The target was the DNA/RNA-binding protein Alba-like domain-containing protein from Heterotrichida, or possibly one domain of it.

Target sequence: MERNKEVRVGLSKPYTSYVGASKEILKETGNVELHGLGEATANAVRAGEMLCSLGYATLEKFETLSVSEPDRSGVSRTRAKVIIKLTKAAGFDKAYDDFKNSRTNKKE

Starting minibinder sequence: EKYEFIEPPRLRKGNNNVELSFVPPISSKEELREVIEILKNLIRMMKRLGFSEEALREVRKVLKEFESLQ

Predicted complex (target, then binder):
Amino acid sequence: MERNKEVRVGLSKPYTSYVGASKEILKETGNVELHGLGEATANAVRAGEMLCSLGYATLEKFETLSVSEPDRSGVSRTRAKVIIKLTKAAGFDKAYDDFKNSRTNKKE
Amino acid sequence: EKYEFIEPPRLRKGNNNVELSFVPPISSKEELREVIEILKNLIRMMKRLGFSEEALREVRKVLKEFESLQ
Repeated sequence: MERNKEVRVGLSKPYTSYVGASKEILKETGNVELHGLGEATANAVRAGEMLCSLGYATLEKFETLSVSEPDRSGVSRTRAKVIIKLTKAAGFDKAYDDFKNSRTNKKE
Repeated sequence: EKYEFIEPPRLRKGNNNVELSFVPPISSKEELREVIEILKNLIRMMKRLGFSEEALREVRKVLKEFESLQ
């Protein structure tokens, strides 16, 4: 189900935090969706870019849409949103293992 | 003004796919700025992933259309 694979990207954490979380979701389920609203869209795109460029994921679909939400006065405002759908890349296992090996100094 | 999807370009590099799914015109200045930033970031991502100049040109055309609405 798409909601179980959803990562809501915000502004309070660096994009690398979302990259880490997404790697684990990709490992478990094979798919992840990054959702960014308004100002958070830059972080979402950056996280998606990094996942793909490092070999963890392929970009299945890049979507943009408008979301209506009321302000404090009840007046509707539209904000831009991105949904970035990623699928586990063929090279995922190697990239995942290489990262872990570089941190643990494995295999003498 | 109601949003509706326009048939998006489908852009591919290996297993990477970009399918834009947004509808002009945008109903607020804030949203317009946000869409423009999204498209700029997407172009940067596409360059890094090795998309062709033809693919980049298609997205740049869309970006220019939105920039003209400012």

All structures and binding outcomes described here were predicted by computation, and none was measured in an assay.

The first trial introduced N17P/M45F into the starting binder, the initial template, and predicted engagement of the target persisted essentially unchanged. In the binder's second strand, proline gave up the backbone hydrogen bond from N17 to target L59. In the first helix, F45 kept methionine's contacts with target E49 and L59 and exchanged V45 for G48 and C52. Neither substitution was carried forward.

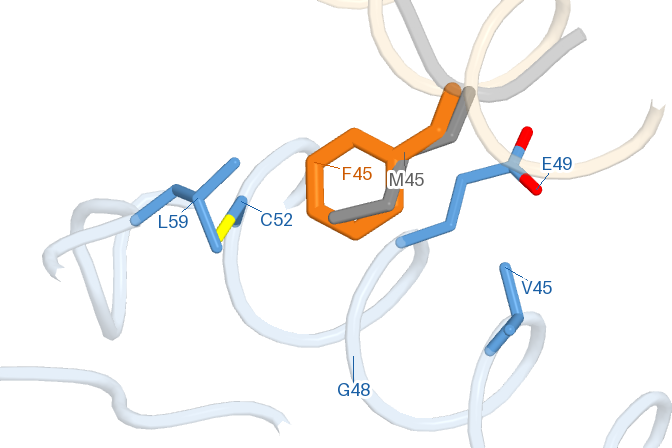
M45F is shown with target V45, G48, E49, C52 and L59, with the old side chain gray, the new one orange and target residues blue. Dashes in these pictures mark polar contacts in a single prediction; a bond that most other predictions lack is treated as absent in the text.

E30W/E34F, in the first helix, was likely detrimental to binding relative to the template. Binder E30 had formed salt bridges with target R77 and R79, while binder E34 had paired with R79 and hydrogen-bonded to the target backbone at A80. The aromatic replacements made almost no contact, suggesting that this basic patch needed at least one of the two carboxylates.

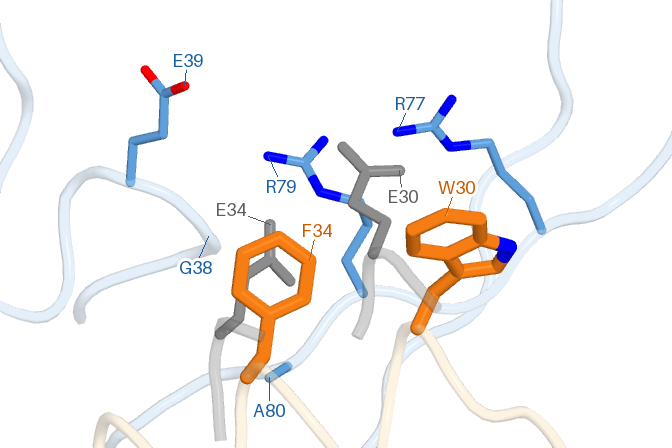
E30W/E34F is shown with target G38, R77, R79 and A80.

The S27Y/E30Y form was predicted to grip the target about as tightly as the template and was not retained. Loop residue Y27 rested against target T78 in place of serine's hydrogen bond, and Y30 only grazed target R77. The salt bridges from position 30 thus appeared dispensable, pointing to E34F as the likelier source of the preceding loss.

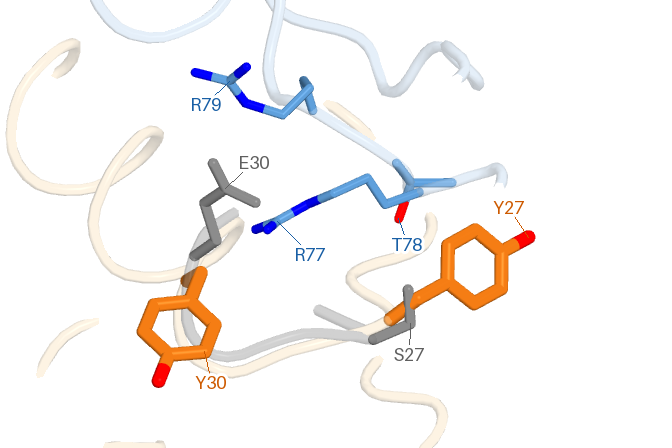
S27Y/E30Y is shown beside target R77, T78 and R79.

With E31D/N41R, both in the first helix, modelled engagement waned. Binder E31 had hydrogen-bonded to target S66 and T78 and also lain against R79 and A80, whereas aspartate kept only the bond to T78. Binder R41 added contact with target A42, so the shorter reach at position 31 was the more plausible cause.

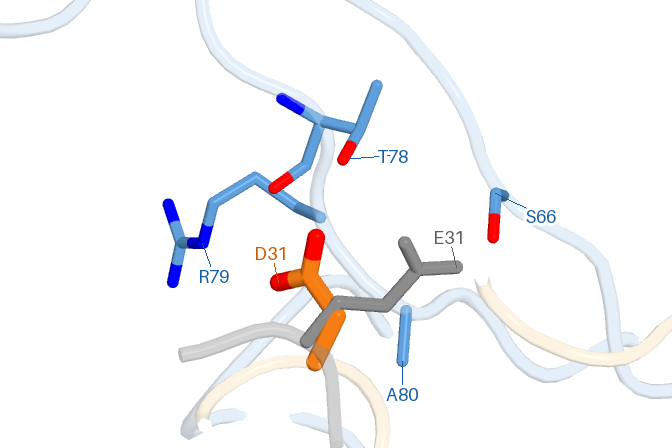
E31D is shown among target S66, T78, R79 and A80.

P25V/L49I was likely beneficial for binding, and this variant became the template. In the loop after the second strand, V25 brushed target S66 where proline had made no lasting contact, and nearby binder V23 gained packing against target L65. In the helix, I49 met target C52 and S53 as leucine had. A resettled loop may have helped, but hydrogen bonds to target T78 were lost, and the contacts did not clearly explain the gain.

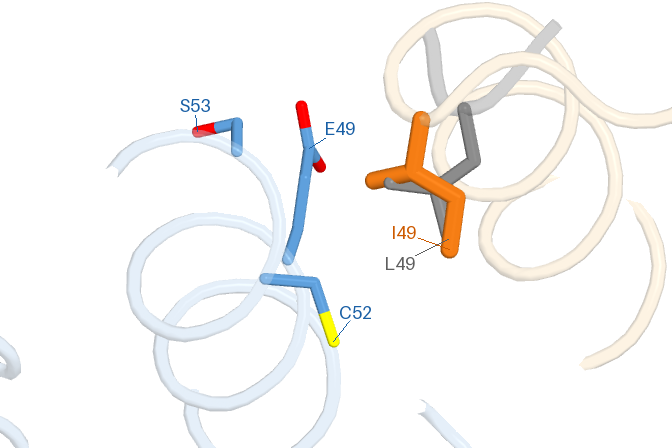
L49I is shown with target E49, C52 and S53.

The R48K/I49L form was expected to hold the target about as tightly as the new template, which was kept. Lysine preserved arginine's salt bridge to target E49, and leucine covered the same target residues as isoleucine. Tolerance of this reversion hinted that P25V had mattered more in the preceding trial.

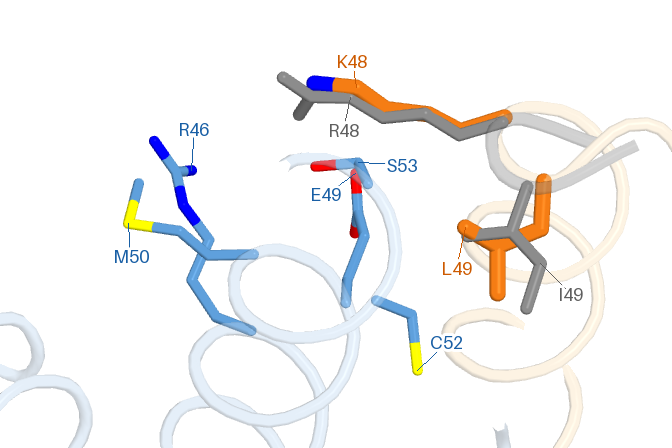
R48K/I49L is shown with target R46, E49, C52 and S53.

For E30K/E31D, computed engagement fell sharply. Binder K30 lost the salt bridges to target R77 and R79, and D31 again reached only target T78. Since an uncharged residue had been tolerated at position 30, the large loss may have reflected a positive charge near the arginines compounding the shortened side chain at 31.

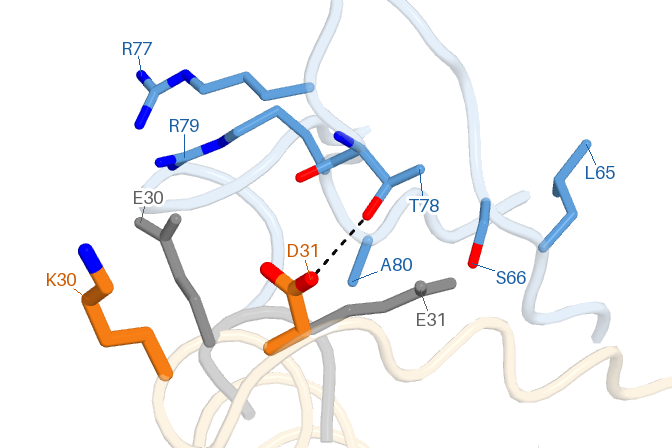
E30K/E31D is shown with target S66, R77, T78, R79 and A80.

V18K/V23Y, in the second strand, was likely harmful to binding. K18 still lay against target L59, but brought a charge to a hydrophobic contact. Y23 kept the backbone hydrogen bonds to target T64 while losing valine's packing against target L65. Either substitution could have been responsible.

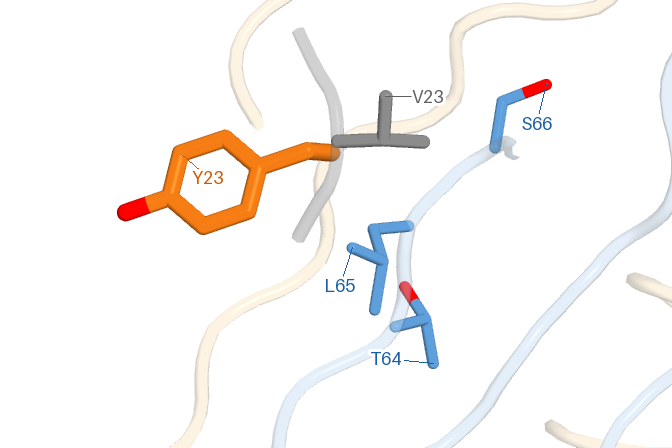
V23Y is shown alongside target T64, L65 and S66.

The N16D/E31L form was predicted to bind about as tightly as the template and was set aside. Strand position 16 lost only a marginal contact with target T58. L31 could not make glutamate's hydrogen bond to target S66, but fitted against S66, T78 and A80. Filling this site therefore seemed to matter more than carrying a charge.

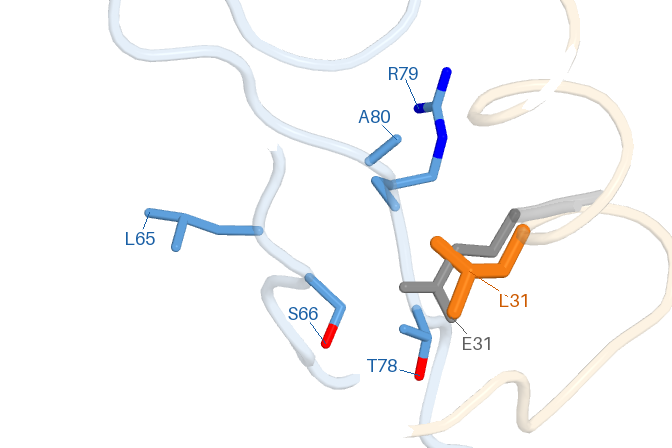
E31L is shown among target L65, S66, T78, R79 and A80.

With E19I/F51Y, predicted engagement stayed much the same, and the template stood. I19 lost the salt bridge to target K61 but still leaned on that residue and kept the backbone hydrogen bonds to target E60 and F62. In the loop after the helix, Y51 touched target L59 more lightly than phenylalanine had. Position 19 apparently contributed mainly through strand pairing.

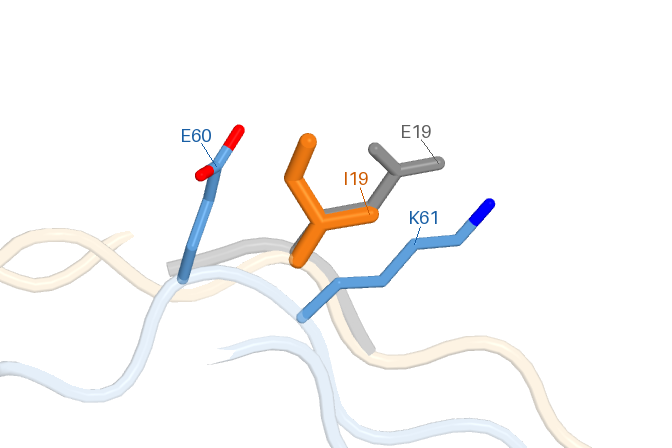
E19I is shown next to target E60 and K61.

N17P/P24L was likely favorable for binding and was carried into the template. Loop residue L24 packed against target T64 and L65, where proline had made no stable contact. Backbone hydrogen bonds formed from binder V23 and V25 to target S66, and binder L20 met target F62. Position 17 only skimmed target E60 before and after. Although P24L was not tested alone, replacing that proline plausibly added a hydrophobic contact and let the strand pairing extend.

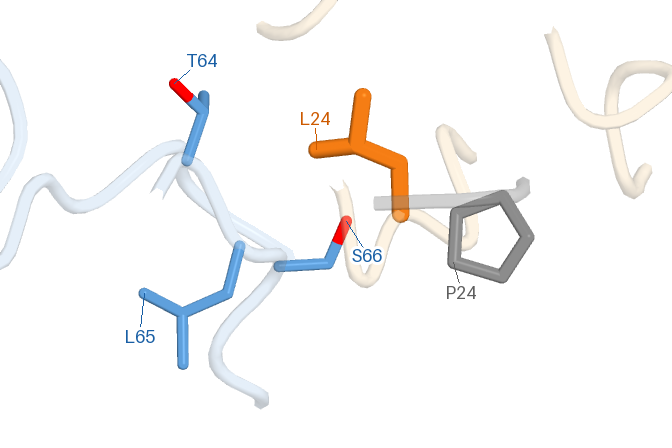
P24L is shown with target T64, L65 and S66, with the old binder laid onto the new pose.

Tried again on this template, the R48K/I49L form was predicted to grip the target less tightly. This time K48 touched target E49 without forming the salt bridge, and binder F51 lost contact with target L59. Both new side chains reached target S53, evidently without compensating. The missing charge pair may explain why a previously neutral exchange now carried a cost.

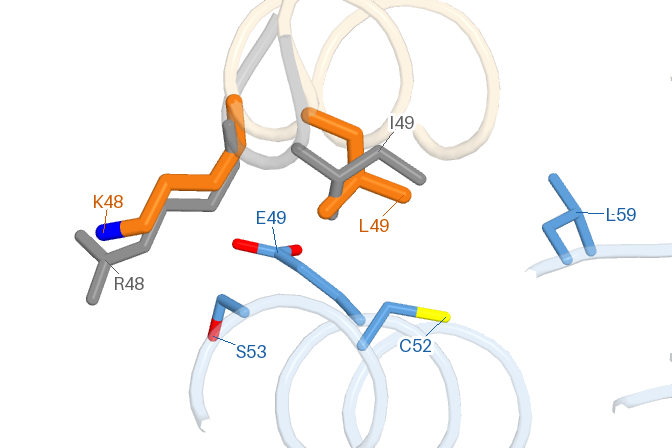
R48K/I49L is shown with target E49, C52, S53 and L59.

Modelled engagement by the L20V/L24N variant weakened. The smaller V20 scarcely reached target F62, N24 lost the packing against target T64 and L65, and the backbone bond between binder V23 and target S66 disappeared. This was consistent with leucine at position 24 securing the end of the paired strand.

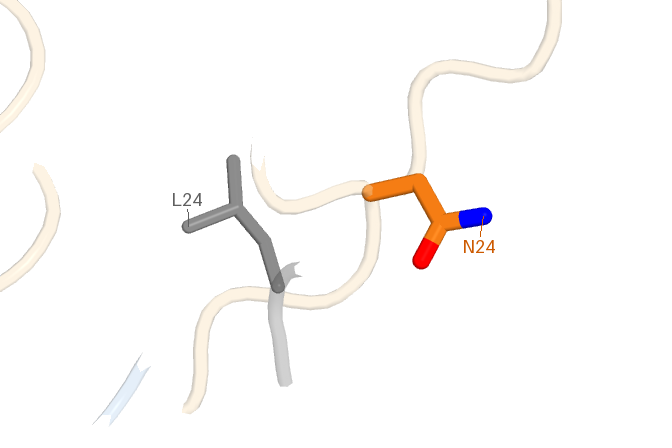
L24N is shown with the old binder laid onto the new pose and no target residue near enough to draw.

L20V/S21R was likely neutral for binding and was not adopted. V20 again drew back from target F62. Its strand neighbor R21 kept the backbone pairing and formed a salt bridge with target E63, but sat near the like-charged target K61, which lost its bridge to binder E19. Unless arginine masked a cost of L20V, the preceding loss probably owed more to L24N.

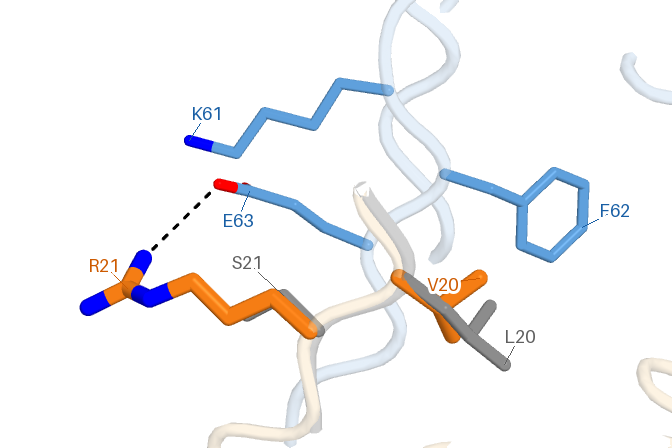
L20V/S21R is shown with target K61, F62 and E63.

The E31T/N41L form was computed to hold the target far less tightly. T31 hydrogen-bonded to the target backbone at T78 but gave up glutamate's contacts with target S66, R79 and A80. L41 kept contact with target V45 and added A42. As with aspartate, a short side chain at position 31 seemed to leave the site underfilled, although a cost from N41L could not be excluded.

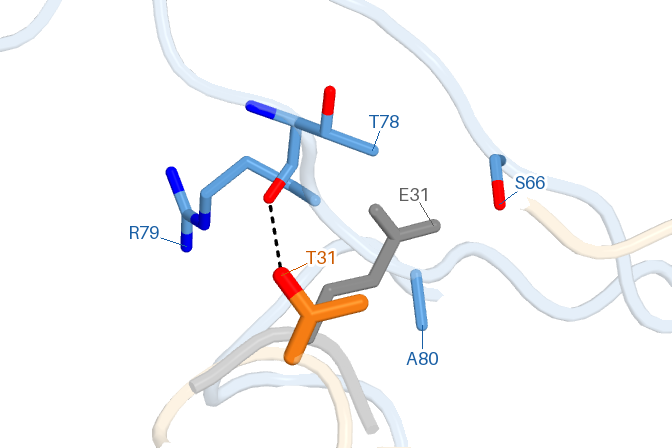
E31T is shown among target S66, T78, R79 and A80.

With L24Y/R48V, predicted engagement declined. Y24 retained the packing against target T64 and L65 and added a hydrogen bond to T64, while V48 lost the salt bridge to target E49. That loss echoed the second R48K/I49L trial, but tyrosine may also have disturbed the strand, where binder L20 and V23 lost their packing.

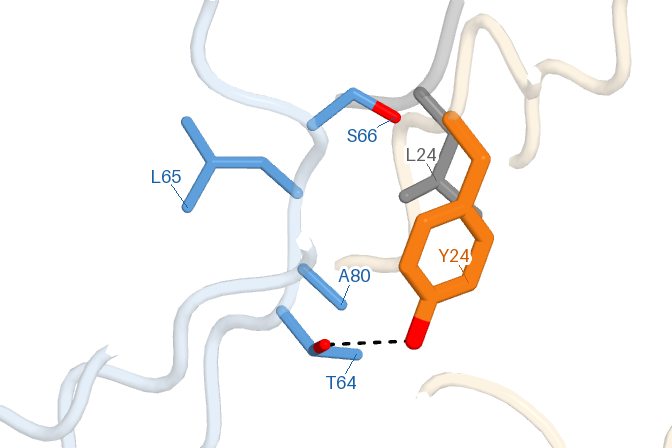
L24Y is shown with target T64, L65, S66 and A80.

V23I/E31Y was likely very detrimental to binding. I23 lost the backbone bond to target S66 and the contact with target L65. Y31 kept most of glutamate's contacts, apart from the hydrogen bond to target T78. The larger side chains may have crowded the end of the strand, though the contacts only partly explained so large a drop.

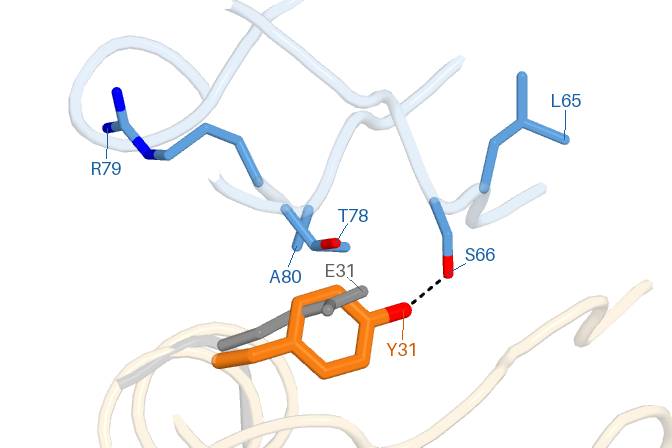
E31Y is shown among target L65, S66, T78, R79 and A80.

The V23Q/L24T form was expected to grip the target more loosely. Q23 added side-chain hydrogen bonds to target T64 and S66 but lost the backbone pairing with S66, and T24 made no persistent contact. The new polar bonds apparently did not make up for that pairing and leucine's hydrophobic packing.

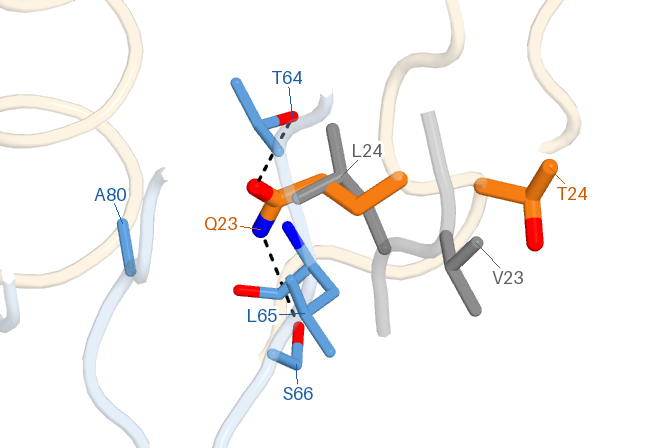
V23Q/L24T is shown with target T64, L65, S66 and A80.

Computed engagement by the L20F/S21R variant diminished. F20 lay against target F62 as leucine had, while R21 touched target K61 and E63 without the salt bridge seen alongside L20V. Binder V23 also lost contact with target L65. Because S21R had been tolerated in that earlier pair, the bulkier ring was the likelier cause, perhaps by shifting the strand.

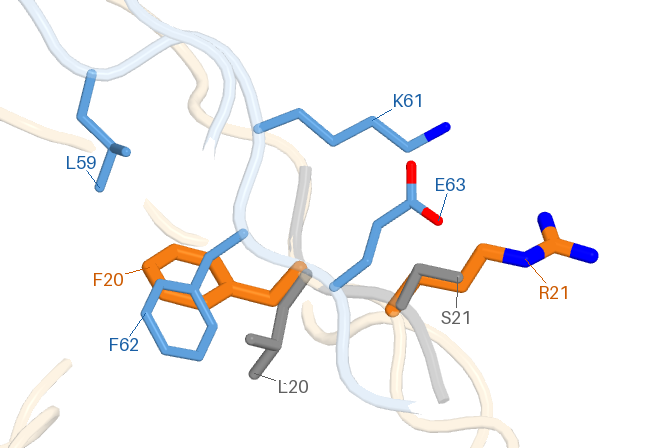
L20F/S21R is shown with target L59, K61, F62 and E63.

The best design overall carried N17P/P24L/P25V/L49I. It was predicted to bind far better than the starting binder, and its interface was modelled with confidence.

Final sequence: EKYEFIEPPRLRKGNNPVELSFVLVISSKEELREVIEILKNLIRMMKRIGFSEEALREVRKVLKEFESLQ

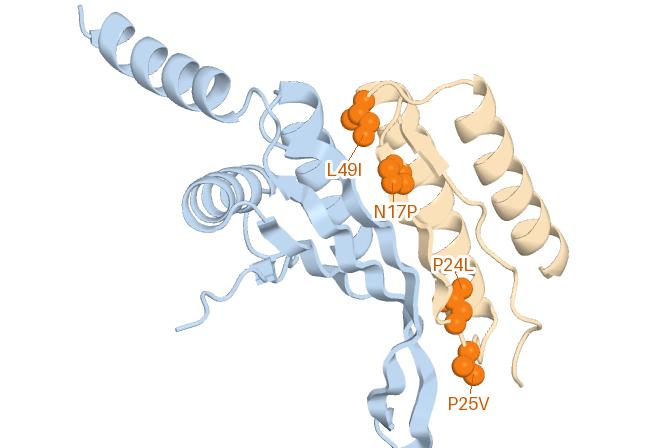
The whole final complex is shown with the target pale blue, the binder pale orange and the side chains that differ from the start as orange spheres.

The predictions favored a binder whose residues 19 to 25 made backbone hydrogen bonds along the target strand from E60 to S66. Moderately sized aliphatic side chains suited this region, with binder V18 on target L59, L20 on target F62, V23 and L24 around target L65, and valine at position 25. The side chains at 19 and 21 appeared more open to change.

In the helix, the favored design placed binder I38, L42, M45 and I49 over the target surface containing V45, C52, L59, F62 and V82, although positions 38 and 42 were never varied. Salt bridges flanked this patch, from binder E34 to target R79 and from binder R48 to target E49. Position 31 did best with glutamate or leucine filling the site at target S66, T78 and A80.

As inferred from paired substitutions, the predictions argued against short or aromatic side chains at binder position 31, proline or small polar residues at 24, and larger replacements at 20 and 23. They also disfavored lysine at 18 or 30 and the loss of either flanking salt bridge.